The starting design was a 66-residue minibinder against an XRE family transcriptional regulator from Sutterellaceae. It sat with two helices against a largely hydrophobic surface and its second strand paired with a target strand.

Target: MLETRIYLTNQLGSLLKDYRKSQNISQKELAERTQICQSRISFLENHPENISIGQLMRWLSVLGLEIKIAVKKDEPMTTEW

Starting binder: SSMSLRELLRLLREIAENRDEEKVRRIAERIVREFRKEGYDAYYEVKFDEKKGEFEVPFIISKKES

This is the structural model for those sequences.
């Protein structure tokens, strides 16, 4: 399986944290590689809705993840259902 | 000035609700510009599904090779 669908922003925070931990990357190392301060990393793992697009993309890049974005009109936009 | 995830989701919803191709393209351009501003290759397509009478707007975002 090459992708995970995310419908709630809290799912994103948990996913990012789990991937960081599974790769044995500390919050400090992640902060250095993403250019996001460590206290902000800690905050965003618990409050992902406030992450900026730039921060998200740098974070995903460090974790070796990619993102797909699309609009589906046949289904409700359910990222926050 | 950076777009948040919350704002991104709002713009995607606005695309889904719009029937004006020019508006849809302008919103999609705004989204793509945010990713490009952060140094990524970003593209979109606008496809019209004639059976459903609605637009589909896939985005492709990747890291630049340089």
């Amino acid at each position: 399986m090459l992708e995970t669908r995310i419908y709630l922003t809290n799912q994103l925070g948990s996913l990012l944290k789990d991937y960081r931990k599974s790769q044995n990357i500390s919050q400090k190392e992640l902060a250095e590689r993403t250019q996001i301060c460590q206290s902000r990393i800690s905050f965003l793992e618990n409050h992902p809705e406030n992450i900026s697009i730039g921060q998200l993309m740098r974070w995903l890049s460090v974790l070796g993840l990619e993102i797909k974005i699309a609009v589906k009109k046949d289904e409700p936009m359910t990222t926050e259902w | 000035s950076s777009m948040s995830l919350r704002e991104l989701l709002r713009l995607l919803r606005e695309i889904a609700e719009n029937r004006d191709e020019e508006k849809v393209r302008r919103i999609a351009e705004r989204i793509v510009r945010e990713f490009r501003k952060e140094g990524y290759d970003a593209y979109y397509e606008v496809k019209f599904d004639e059976k459903k009478g609605e637009f589909e707007v896939p985005f492709i975002i990747s890291k630049k090779e340089s």

Binder Met3, Leu5 and Arg6 made backbone hydrogen bonds to target Ile53, Ile51 and Glu49, respectively, as did binder Phe59 to target Ile69. Between these anchors, binder Leu12, Ile15 and Phe35 together covered target Ile53, Met57, Ile69 and Val71. Every structure and effect on binding here came from computation rather than experiment.

The first trial, L12Y, replaced a first-helix leucine resting on target Ile69 and Val71. This binder was predicted to be a far weaker hit than its parent, the best design up to that point. No reliable pose emerged, but tyrosine was probably too large or polar for that spot.

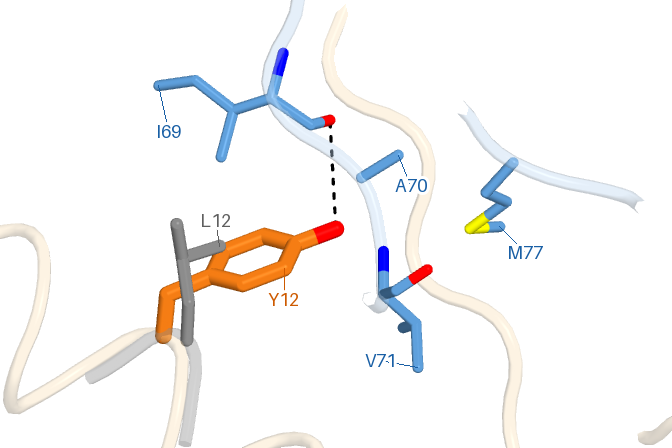
L12Y near target Ile69 and Val71, with the old side chain gray, the new one orange and target residues blue. Each close-up shows one of several predicted models, with close polar atoms joined by dashes; the description keeps to bonds found in a majority of the models.

Further along that helix, A16D changed an alanine that touched target Lys73 and hydrogen-bonded to it through the backbone. My guess from the modelling was that binding stayed about level. The aspartate lay against target Val71 instead, and binder Glu54 lost its contact with target Lys73. A nearby lysine did not guarantee a salt bridge.

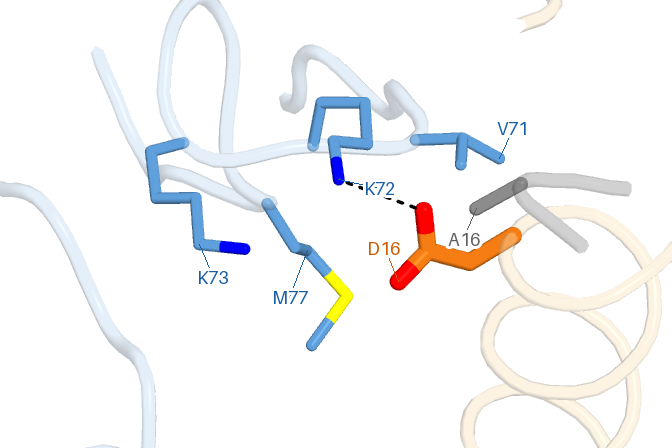
A16D beside target Val71 and Lys73.

Next came L9M, F55Q and F59K together. Binder Leu9 and Phe55 only grazed target Thr9 and Lys73, respectively, while Phe59 leaned on target Ile69. Predicted binding worsened sharply, with no dependable pose. I suspected the charge placed beside that isoleucine, although the substitutions were not separated.

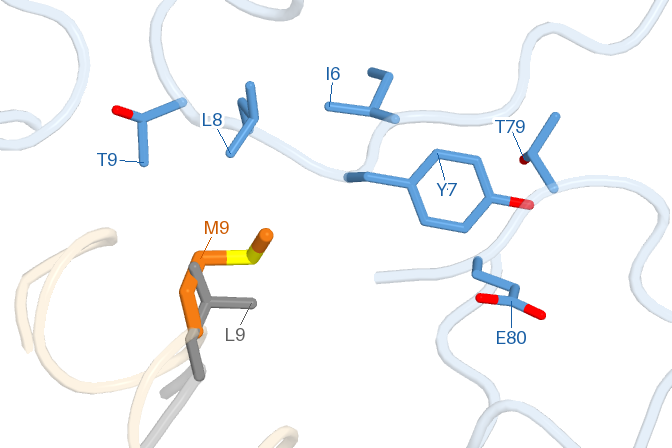
L9M near target Tyr7, Leu8 and Thr9.

E54G removed a second-strand side chain that lay against target Lys73. Compared with the parent, this binder showed a gain in predicted affinity and became the new parent. The glycine had no lasting target contact, but binder Lys52 now met target Lys73, and binder Glu56 met target Lys72. Glycine may have let the neighboring backbone settle closer.

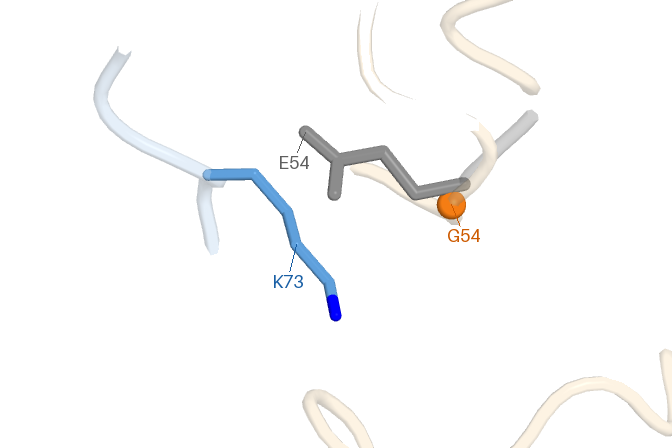
E54G near target Lys73, with the old binder overlaid on the new pose.

E38D shortened a second-helix glutamate touching target Gly54. The result was a much weaker predicted hit that could not be placed reliably. The charge was unchanged, so aspartate's poor helix propensity or the position of its carboxylate may have been responsible.

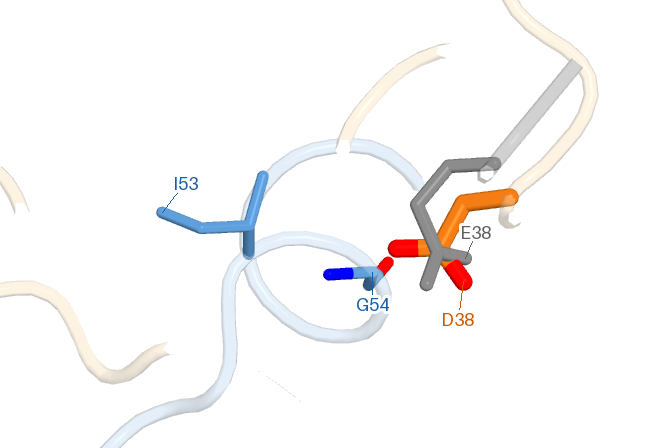
E38D beside target Ile53 and Gly54.

The next trial combined L5I, E38R and V57F. Binder Leu5 touched target Glu49 and Ile51, Glu38 touched target Gly54, and Val57 paired its backbone with target Val71. My reading of the prediction was that the set weakened binding. The backbone bonds survived, while binder Ile5 added target Leu8 and Leu56, Arg38 met target Ile53, and Phe57 reached target Lys73. Binder Lys52 lost that lysine, but the contacts offered no clear explanation.

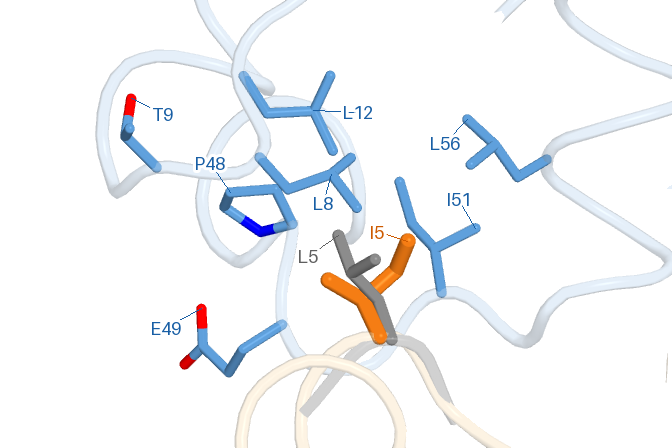
L5I among target Leu8, Glu49, Ile51 and Leu56.

F59M exchanged the second-strand ring on target Ile69 for a flexible chain. Modelled binding worsened. Methionine kept both the contact and the backbone bond, so the ring's breadth and rigidity probably offered something beyond hydrophobicity.

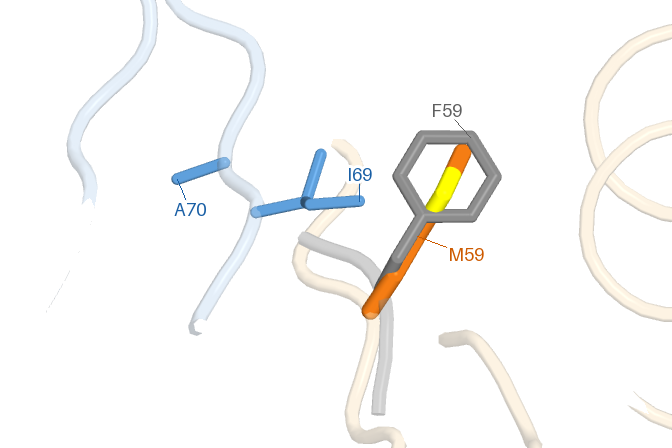
F59M against target Ile69 and Ala70.

L9F enlarged the first-helix leucine that just brushed target Thr9. Relative to the parent, computed affinity rose, and the substitution was kept alongside E54G. The ring spread across target Tyr7, Leu8 and Thr9, and binder Leu5 gained target Leu56. Phenylalanine apparently filled space that leucine could not reach.

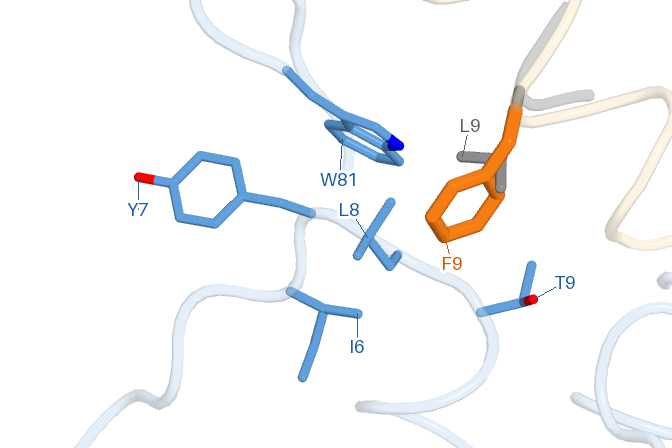
L9F beside target Tyr7, Leu8 and Thr9.

E56D shortened a second-strand glutamate lying on target Lys72. The variant was a comparable hit in the prediction and was not kept. Aspartate preserved the contact, suggesting that either length served.

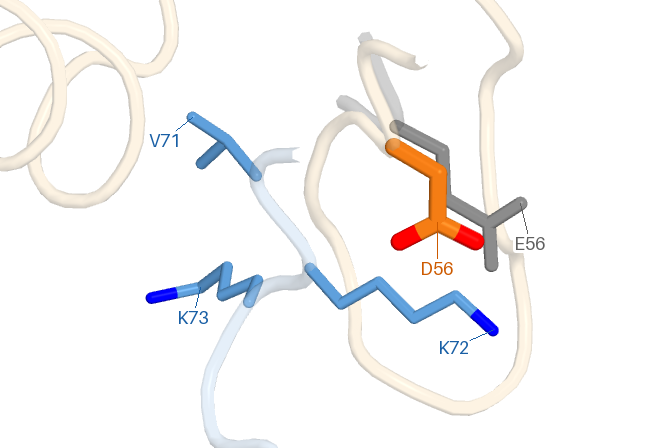
E56D near target Lys72 and Lys73.

On the same strand, P58F replaced a proline in faint contact with target Ile69 and Ala70. I took the calculation to mean essentially unchanged binding, and proline stayed. The new ring reached target Ala70 and Lys72, and the backbone of binder Ala16 bonded to target Lys73. Perhaps the ring remained too exposed to contribute much.

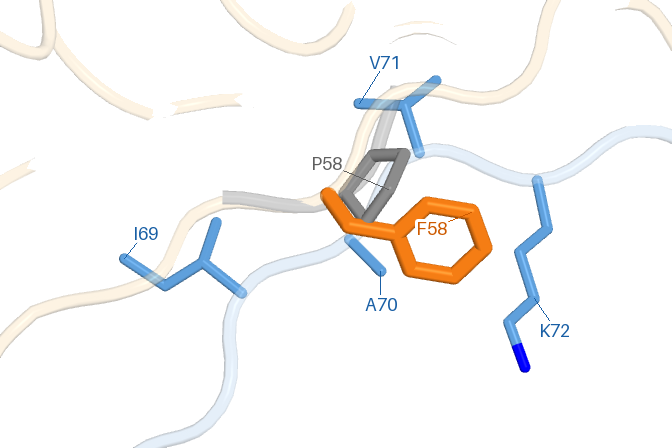
P58F beside target Ala70 and Lys72.

F9W enlarged the ring covering target Tyr7, Leu8 and Thr9. Predicted binding held, and phenylalanine stayed. Tryptophan retained target Leu8 but traded the other two for Thr78 and Thr79 in the target's tail, hydrogen-bonding to the former's backbone. It looked like an even exchange.

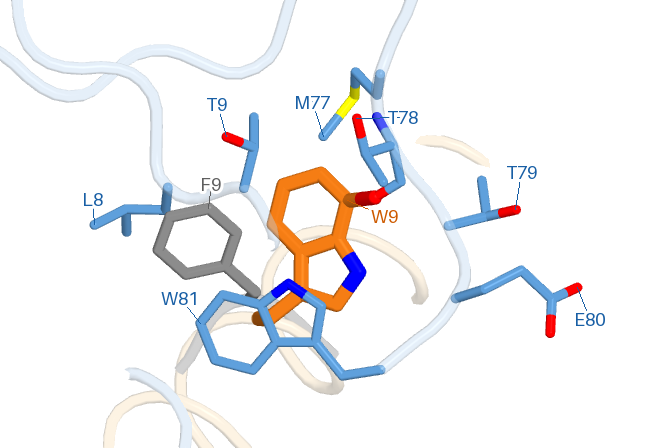
F9W near target Leu8, Thr78 and Thr79.

L5K, L8F and Y40H arrived together. Binder Leu5 sat among target Glu49, Ile51 and Leu56, binder Leu8 skimmed target Ile53 and Ile69, and the binder's loop residue Tyr40 covered target Met57. Against the parent, the variant showed a large loss of computed affinity and no trustworthy pose. Lysine in a mostly hydrophobic site was a plausible cause, though either companion could have contributed.

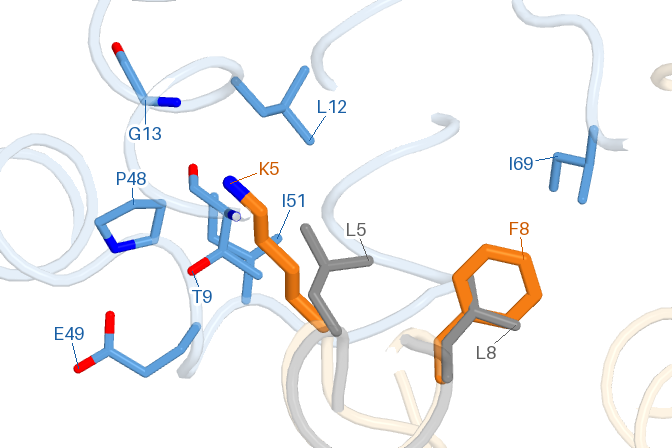
L5K and L8F near target Ile51 and Ile69, with the variant overlaid on the earlier design's pose.

M3Q changed the N-terminal loop residue whose backbone bonded to target Ile53. This binder was a far weaker predicted hit. The bond persisted, and binder Arg13 even gained target Met77, so the contacts did not explain the drop. A polar amide may have suited the neighboring isoleucine less well than methionine.

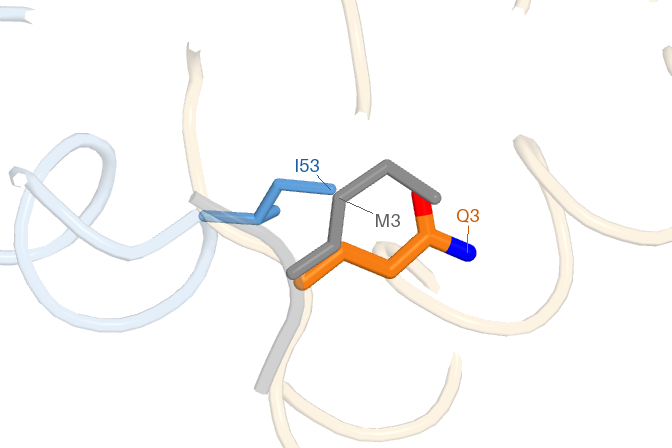
M3Q beside target Ile53.

Another trial joined L5F, F9M and E34H. Binder Leu5 occupied its site by target Ile51 and Leu56, Phe9 covered target Tyr7 through Thr9, and second-helix Glu34 grazed target Ile53. My guess from the model was greatly weakened binding. Without a credible pose, crowding at binder position 5 and loss of the ring at position 9 remained only possibilities.

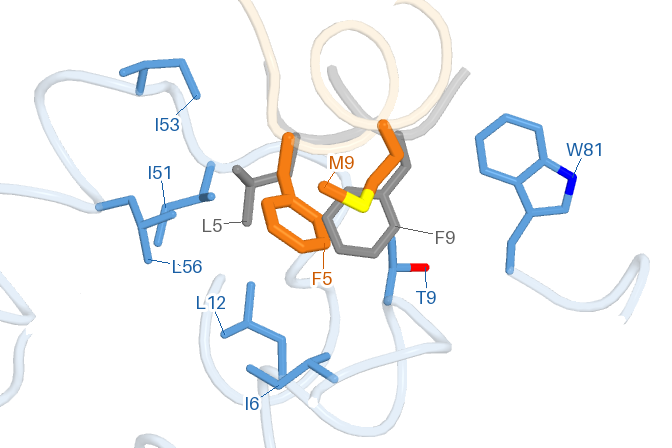
L5F and F9M near target Thr9, Ile51 and Leu56.

S2N altered a loop serine at the fringe of target Ser52, Ile53 and Gly54. Computed binding held steady, and the parent was retained. Asparagine merely brushed target Ser52, consistent with a position that contributed little.

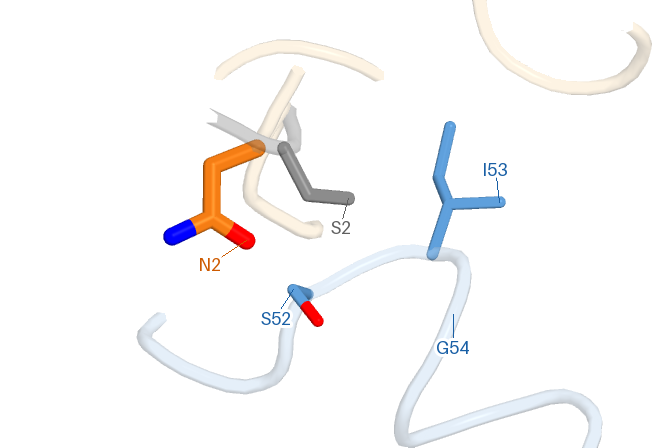
S2N near target Ser52, Ile53 and Gly54.

S2R, L8F and L12A then changed that same serine, the leucine skimming target Ile53 and Ile69, and the leucine seated on target Ile69 and Val71. Compared with the parent, predicted affinity fell steeply, and the pose was uncertain. Alanine may have left a cavity, but L8F had now appeared in two poor combinations and could also have been responsible.

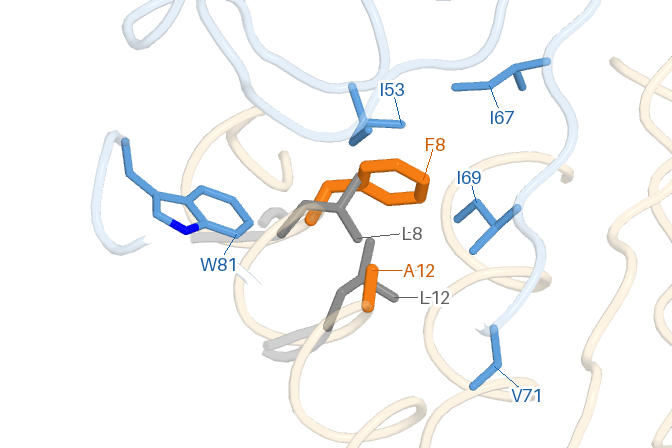
L8F and L12A near target Ile53, Ile69 and Val71.

E38A, D49N and P58D followed. Binder Glu38 lay on target Ile53 and Gly54, first-strand Asp49 had no stable target contact, and Pro58 lightly touched target Ile69 and Ala70. This binder was a stronger predicted hit, and all three substitutions entered the parent. Binder Ala38 and Asp58 made only glancing contacts, but Asn49 reached target Lys73. Binder Ala16 and Glu56 gained hydrogen bonds with that lysine, and binder Glu34 settled on target Ile53. Alanine may have favored the helix where aspartate had not, or the gain may have come from enclosing the lysine, but no substitution was tested alone.

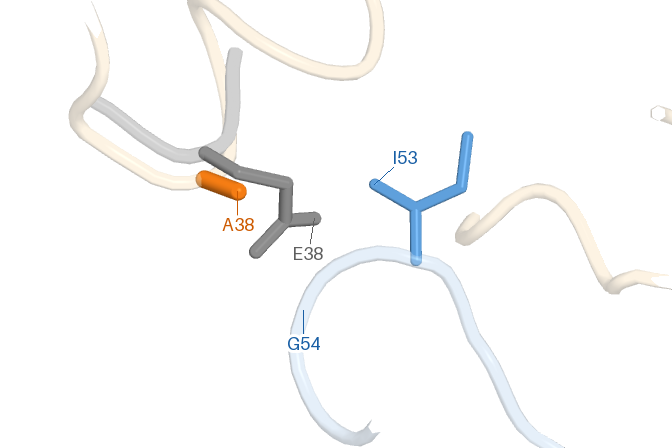
E38A beside target Ile53 and Gly54.

S4T, K47R and E56D were all conservative. Binder Ser4 skirted target Glu49, Ile51 and Ser52, binder Lys47 had no regular target partner, and binder Glu56 touched target Lys72 and Lys73. I read the prediction as unchanged binding, and none was kept. The threonine met target Asn50, while the aspartate gave up its packing but kept the bond to the backbone of target Lys73. Small effects may have cancelled.

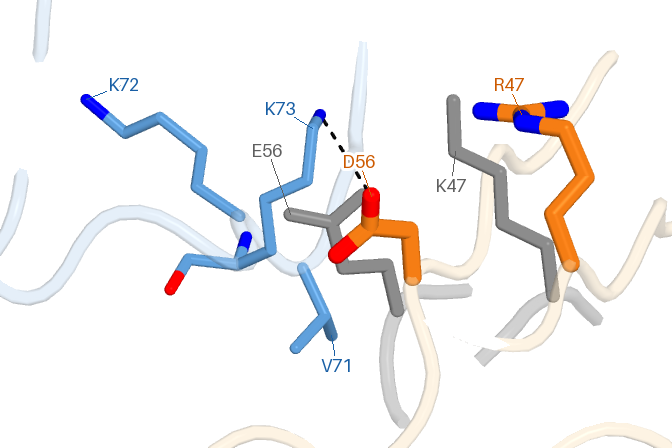
E56D and K47R with target Val71, Lys72 and Lys73.

E50P replaced a loop glutamate with no persistent target contact. Modelled binding held, so the parent stood. Proline also stayed clear of the target, and the loop apparently tolerated the stiffening.

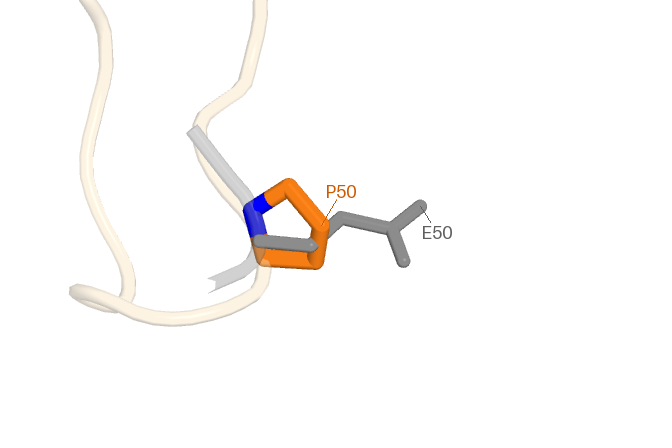
E50P, with no target residue close enough to be drawn.

The best design overall carried L9F, E38A, D49N, E54G and P58D. It was predicted to bind far better than the start, with a confidently modelled interface.

Final binder: SSMSLRELFRLLREIAENRDEEKVRRIAERIVREFRKAGYDAYYEVKFNEKKGGFEVDFIISKKES

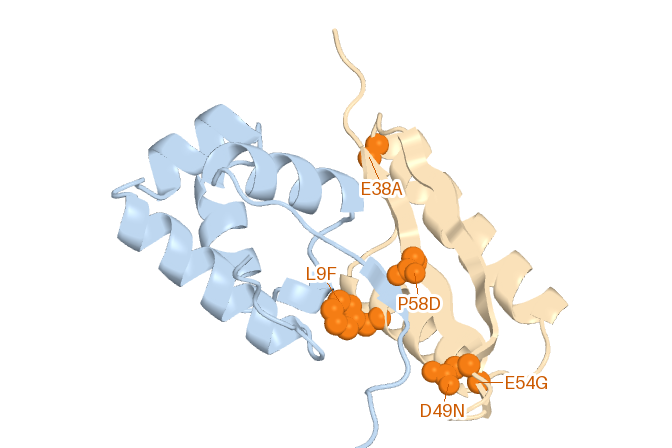
The final complex, with the target pale blue, the binder pale orange and side chains that differ from the start as orange spheres.

The predictions favored a binder with backbone bonds at both ends of a hydrophobic patch: binder positions 3, 5 and 6 to target Ile53, Ile51 and Glu49, and binder positions 57 and 59 to target Val71 and Ile69. On the binder, they preferred methionine at 3, an aromatic ring at 9 and phenylalanine at 59. Leucine looked safest at 12 and at 5, although position 5 changed only in combinations. Binder Ile15, Phe35, Tyr40 and Ile61 completed the patch without being tested individually.

At the rim, the predictions favored binder Gly54 and polar side chains around target Lys72 and Lys73, with binder Ala38, Asn49 and Asp58 supported only as a set. They argued against aspartate at binder position 38, tyrosine at 12 and glutamine at 3, and more tentatively against adding charge to the hydrophobic patch or bulk at positions 5 and 8.